Scientist: The site on the CRISPR system Cms endoribonuclease Csm3, from Pseudomonadota, mixes exposed aromatic rings with charged side chains and glycine-rich loops. How can a 70-residue minibinder cover the greasy parts while satisfying the polar ones?

The target sequence: MQLKHIHHITADLVLETGLHIGAGDSEIHIGGIDNAVIKHPVSGEPYIPGSSLKGKIRSLLEWKSGRVQENPLGKKEYEDASGASKEAVKHILQLFGISGDTADPEFQKTIGHTRLAFWDCPLDAAYAQVQRDNDRPYTEAKSENCINRISGVAEHPRQTERVPAGARFTFRLSLKTYDGDDDSLRHTLLQGLKLLEWDSLGGSGSRGYGKIRFENLQIDGQPVADYAAIQPFGT

The starting binder: VPTEDEKKELFKEFRKLFKELFKEYRALNGDYDDDDDDFNDDDYYELFRNYPDAQEEFNKLMEDFYERLQ

Colleague: We can compare mutations in the binder, each step building on the best design so far. All structures and binding outcomes here are computed, and none is measured.

Scientist: What does p.Asp38Ser do? That loop aspartate has no lasting contact with the target.

Colleague: Predicted binding is essentially unchanged. The serine hydrogen-bonds to the backbone of target Gly202, perhaps merely replacing a bond to water.

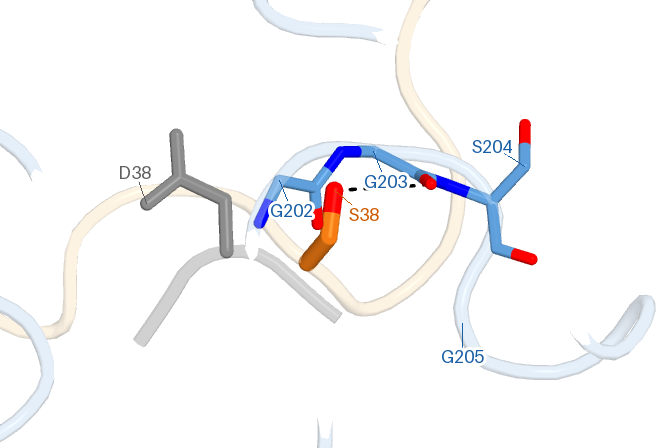
The p.Asp38Ser site near target Gly202 to Gly205, with the old side chain gray, the new one orange and target residues blue. Dashes in these pictures mark polar contacts in a single prediction; the text counts only contacts that most of the models share.

Scientist: And p.Lys19Ala+p.Tyr32Phe? Lys19, on the first helix, forms a salt bridge with target Asp199, while loop residue Tyr32 grazes target Asn148 and Arg149.

Colleague: The pair scores level with the start. Ala19 loses the bridge, Phe32 rests against target Arg149 and Ile150, and binder Asp37 gains a hydrogen bond to target Ser206. The bridge may be dispensable, or the gains may offset it.

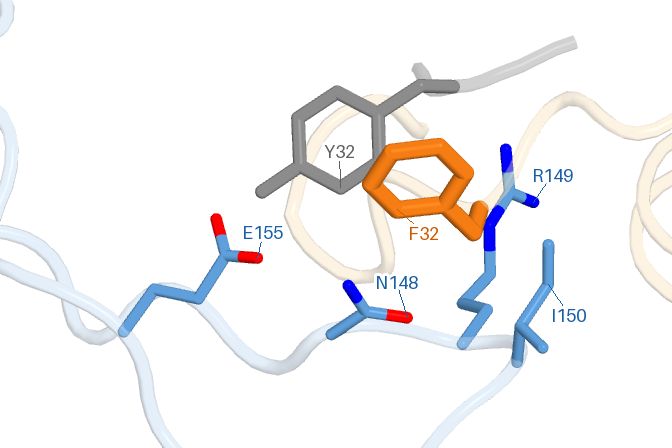
The p.Tyr32Phe site by target Asn148, Arg149 and Ile150, with the old binder laid onto the new pose.

Scientist: Next is p.Arg15Glu+p.Lys19Met. Both original residues pair with target Asp199, and Arg15, also on the first helix, lies against target Trp63 and near the like charge of Lys56.

Colleague: That is a large predicted loss, with no reliable placement of the binder. Removing both bridges and putting an acid by Asp199 probably turns attraction into repulsion.

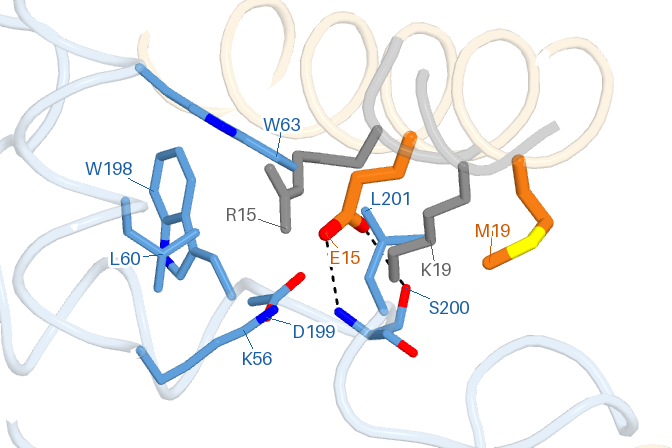
The p.Arg15Glu+p.Lys19Met sites with target Lys56, Trp63 and Asp199.

Scientist: What about p.Leu69Lys, where the third helix ends against target Phe233?

Colleague: It is a far poorer predicted binder, and its position on the target becomes uncertain. A charged tip plausibly suits this hydrophobic corner badly.

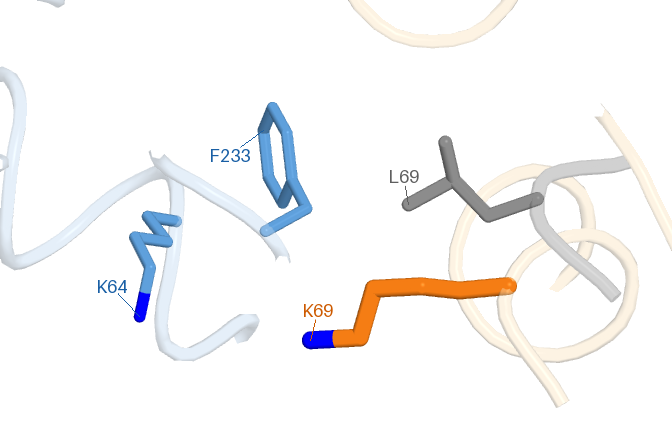
The p.Leu69Lys site with target Lys64 and Phe233.

Scientist: On the same helix, p.Phe65Ala replaces a ring touching target Trp63 and Phe233.

Colleague: It underperforms badly in silico. Alanine reaches only Trp63, and binder Tyr66 loses its hydrogen bond to the backbone of target Lys64. A methyl group likely leaves too much space unfilled.

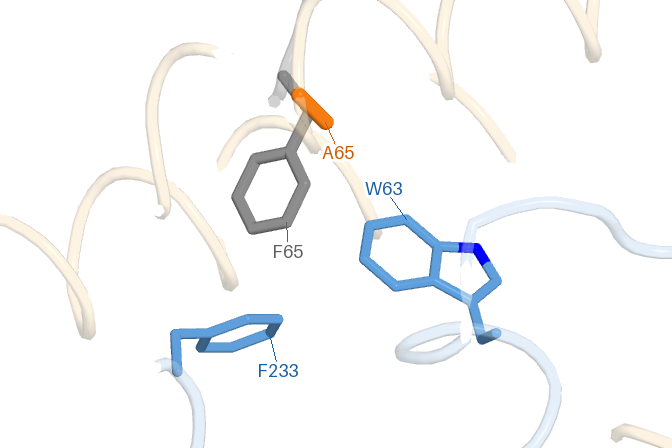
The p.Phe65Ala site with target Trp63 and Phe233.

Scientist: How does p.Arg15Asp fare, changing the arginine that meets target Trp63 and Asp199 but keeping Lys19?

Colleague: It is expected to reduce affinity sharply, and no dependable complex emerges. This mutation alone suffices, presumably because a short acid repels Asp199 and cannot cover Trp63.

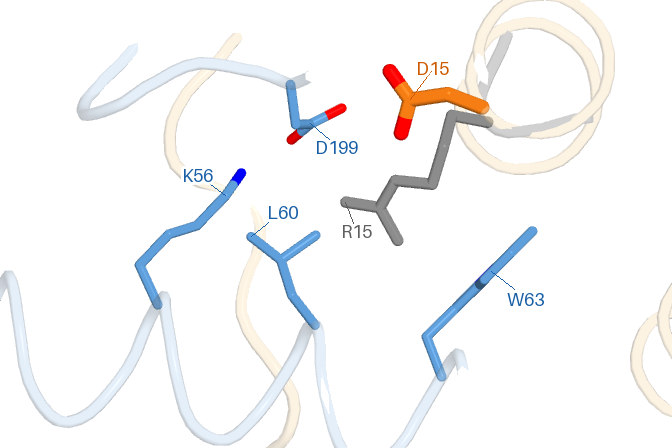
The p.Arg15Asp variant laid onto the earlier pose, by target Lys56, Trp63 and Asp199.

Scientist: On the second helix, Tyr44 leans on target Val68. What happens with p.Tyr44Leu?

Colleague: The prediction hardly moves. Leucine keeps that contact, so the ring seems unnecessary. New contacts elsewhere, including binder Arg15 with target Leu60, bring no net benefit.

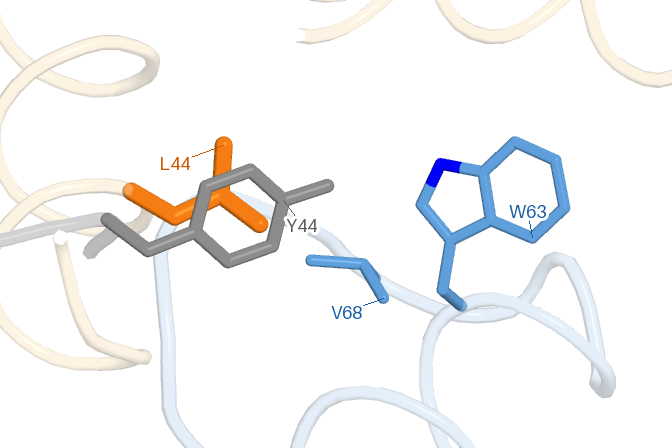
The p.Tyr44Leu site with target Trp63 and Val68.

Scientist: A turn further along comes p.Phe48Gln. The phenylalanine lies across target Val68, Gln69 and Glu70.

Colleague: This scores far below the start, without a trustworthy binding mode. Flexible, polar glutamine probably cannot replace a broad ring against that loop.

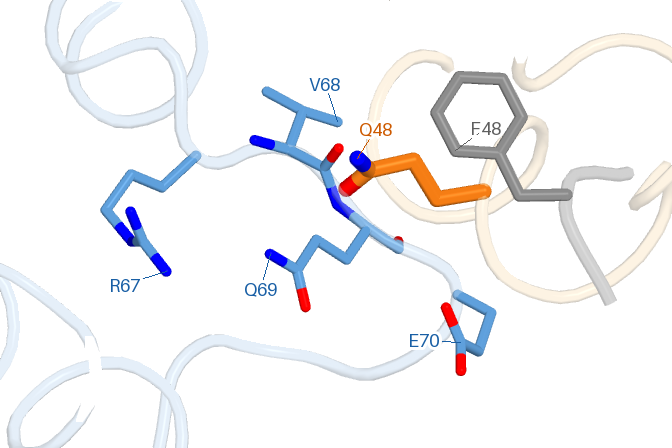
The p.Phe48Gln variant laid onto the earlier pose, beside target Arg67 to Glu70.

Scientist: Then p.Asp35Phe, at a loop position with no steady partner?

Colleague: It is a predicted tie. The ring meets target Asn35, Glu144 and Thr160, while binder Glu20 and Glu24 form salt bridges with target Arg149. Added contacts need not improve a design.

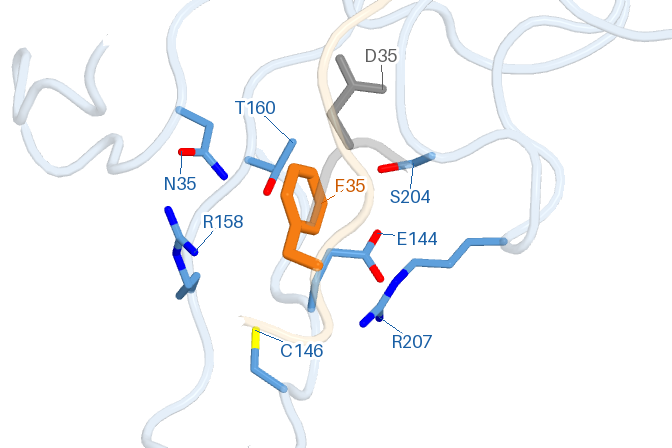
The p.Asp35Phe site by target Asn35, Glu144 and Thr160, with the old binder laid onto the new pose.

Scientist: And p.Tyr45Trp? This second-helix tyrosine hydrogen-bonds to target Glu62 and touches Glu70, Asn71 and Pro72.

Colleague: The two perform alike in silico. Tryptophan keeps the packing, reaches target Ser99, and trades the Glu62 bond for one to the Asn71 backbone. Either polar aromatic appears to fit.

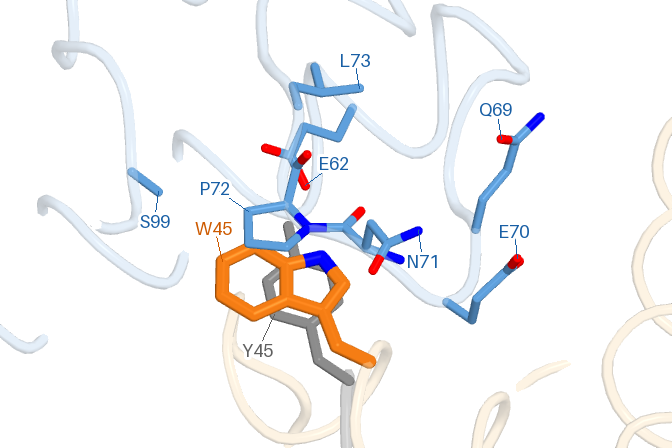
The p.Tyr45Trp site with target Glu62, Asn71, Pro72 and Ser99.

Scientist: Consider p.Phe11Trp+p.Asp35Leu. Asp35 has no stable contact, whereas Phe11, on the first helix, nestles among target Trp63, Leu195, Trp198, Asp199 and Phe233.

Colleague: The predicted loss is large. Trp11 exchanges target Asp199 for Leu60, and binder Phe65 leaves target Trp63. Leu35 touches target Glu144 and Arg158, and its backbone bonds to Arg207. Since position 35 tolerates phenylalanine, I suspect a poor fit at 11, though neither mutation is isolated.

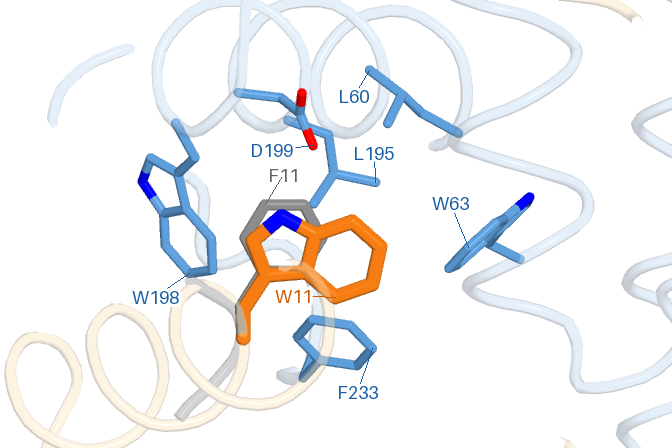
The p.Phe11Trp site among target Leu60, Trp63, Leu195, Trp198 and Phe233.

Scientist: What of p.Phe11Tyr+p.Asp35Glu, at the same pocket residue and free loop position?

Colleague: It scores far below the start, and the binder cannot be placed with confidence. The acid swap is conservative, so a hydroxyl in a greasy pocket is the likelier cause.

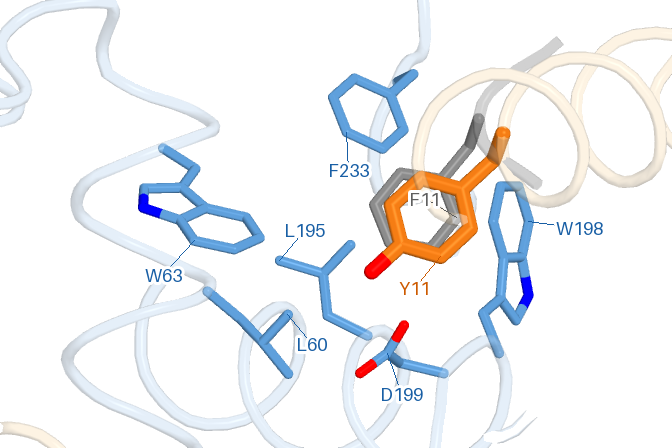
The p.Phe11Tyr site among target Trp63, Leu195, Trp198 and Phe233.

Scientist: Now p.Asp31Lys+p.Tyr44Glu. Loop residue Asp31 has no regular partner, and Tyr44 contacts target Val68.

Colleague: This is a better predicted binder and becomes the best design so far. Glu44 hydrogen-bonds to target Ser59, while Lys31 finds no steady contact. Binder Lys7 and Arg15 also gain contacts with target Phe233 and Leu60, respectively. Glutamate may use a polar opportunity that tyrosine and leucine miss, but Lys31 could also help by tempering a very acidic loop.

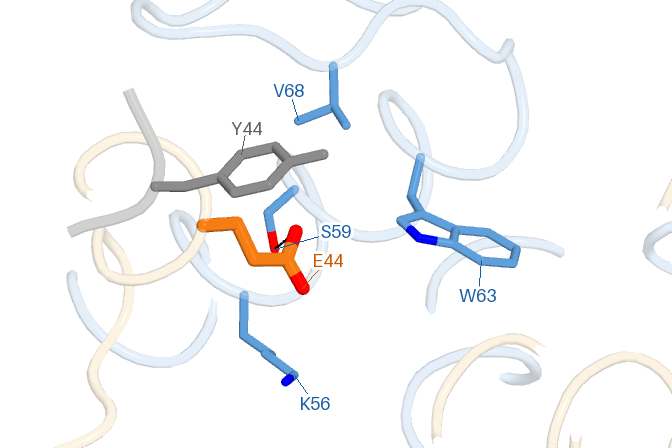
The p.Tyr44Glu site with target Lys56, Ser59, Trp63 and Val68.

Scientist: On that background, what does p.Asn59Lys do? The third-helix asparagine only brushes target Gly66.

Colleague: It brings a predicted gain and is carried forward. Lys59 has no persistent target contact, so nothing direct explains the result. Elsewhere, binder Phe11 reaches target Leu60, binder Lys19 moves from the like charge of target Lys56 to touch Gly205, and binder Phe65 loses target Phe233. The effect may be an indirect reseating.

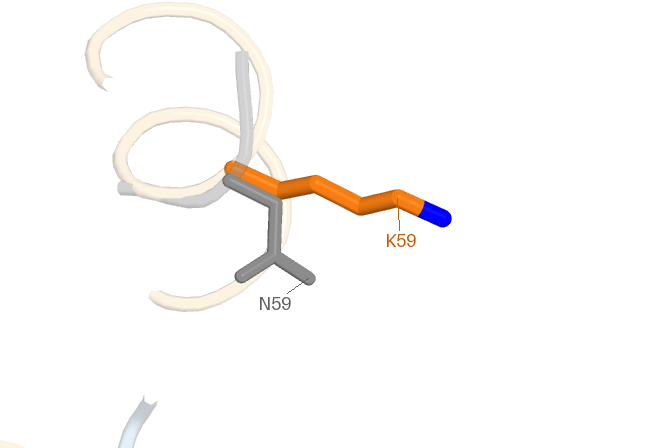
The p.Asn59Lys site, with the old binder laid onto the new pose and no target residue close enough to draw.

Scientist: Also on the third helix is p.Gln55Leu+p.Tyr66Phe. Gln55 now touches target Glu70, and Tyr66 lies against target Gly66 and Val68 while hydrogen-bonding to the Trp63 backbone.

Colleague: The pair underperforms the best design so far in silico. Leu55 meets target Val68 and Gln69, and Phe66 meets target Lys64, Gly66 and Phe233. Losing the hydroxyl's bond may be the cost, although binder Asp42 also loses its bond to target Ser52, and the mutations cannot be separated.

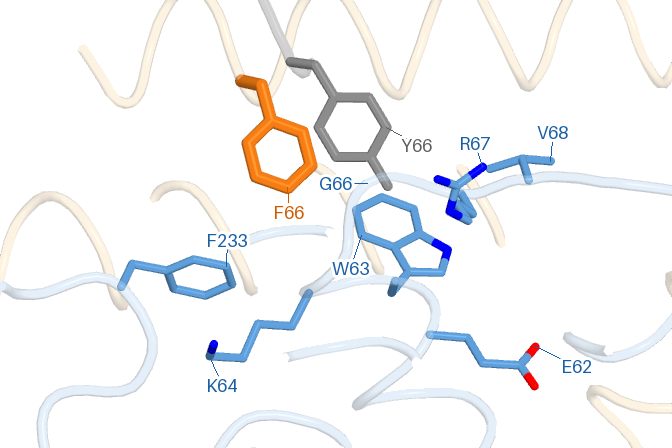
The p.Tyr66Phe site with target Trp63, Lys64, Gly66 and Phe233.

Scientist: And p.Gln55Tyr alone, replacing that glutamine beside target Glu70?

Colleague: Expected affinity stays about the same. Tyrosine keeps Glu70 and adds target Gln69, which binder Phe58 gives up, so the changes may cancel.

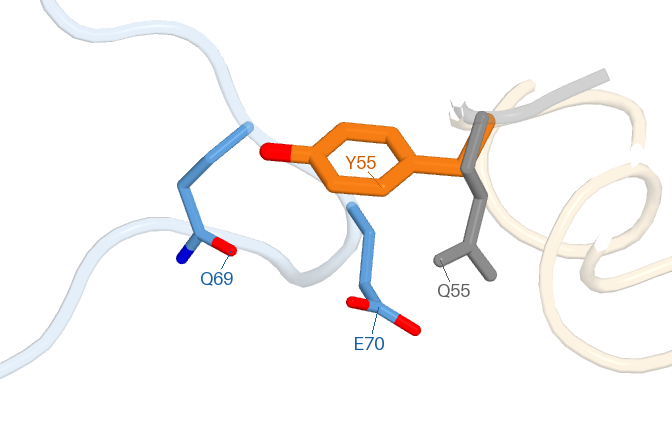
The p.Gln55Tyr site with target Gln69 and Glu70.

Scientist: How about p.Phe11Ile+p.Gln55Arg? Phe11 sits among target Leu60, Trp63, Leu195, Trp198 and Phe233, and Gln55 beside target Glu70.

Colleague: That scores far below the best design so far and yields no credible arrangement. Isoleucine probably cannot match the flat ring's fit, though the arginine may contribute.

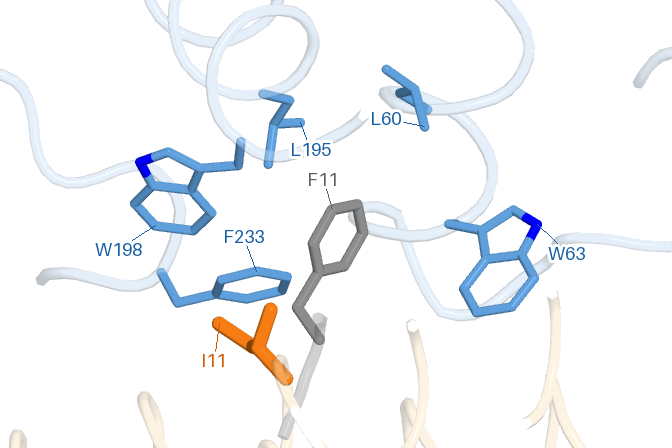
The p.Phe11Ile variant laid onto the earlier pose, among target Leu60, Trp63, Leu195, Trp198 and Phe233.

Scientist: Which design comes out best overall?

Colleague: The one carrying p.Asp31Lys+p.Tyr44Glu+p.Asn59Lys, a far better predicted binder than the start, with a confidently modelled interface.

Its sequence: VPTEDEKKELFKEFRKLFKELFKEYRALNGKYDDDDDDFNDDDEYELFRNYPDAQEEFKKLMEDFYERLQ

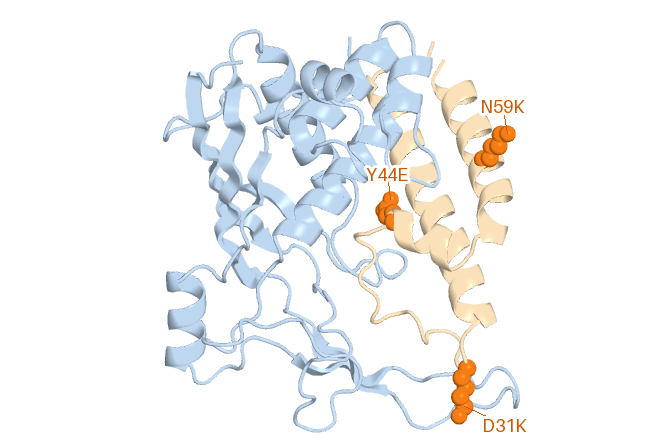
The final complex, with the target pale blue, the binder pale orange and side chains that differ from the start as orange spheres.

Scientist: So what does this target want from a binder?

Colleague: The predictions favor a hydrophobic core with a polar rim. Binder Phe11 fills the pocket between target Trp63, Trp198 and Phe233, Phe65 helps cover Trp63, and Phe48 lies along the loop bearing target Glu70. Arg15 supplies positive charge and a long side chain by target Asp199. At the rim, they favor Glu44, which in the final model pairs with target Lys56 beside Ser59, together with lysines at binder positions 31 and 59. Position 45 accepts tyrosine or tryptophan, and Tyr66 is best kept, tentatively for its hydroxyl.

They argue against an acid at binder position 15, alanine at 65, glutamine at 48 and lysine at 69, even though Leu69 has no steady target contact in the final model. Replacing Phe11 also looks costly, although every such step includes a second mutation.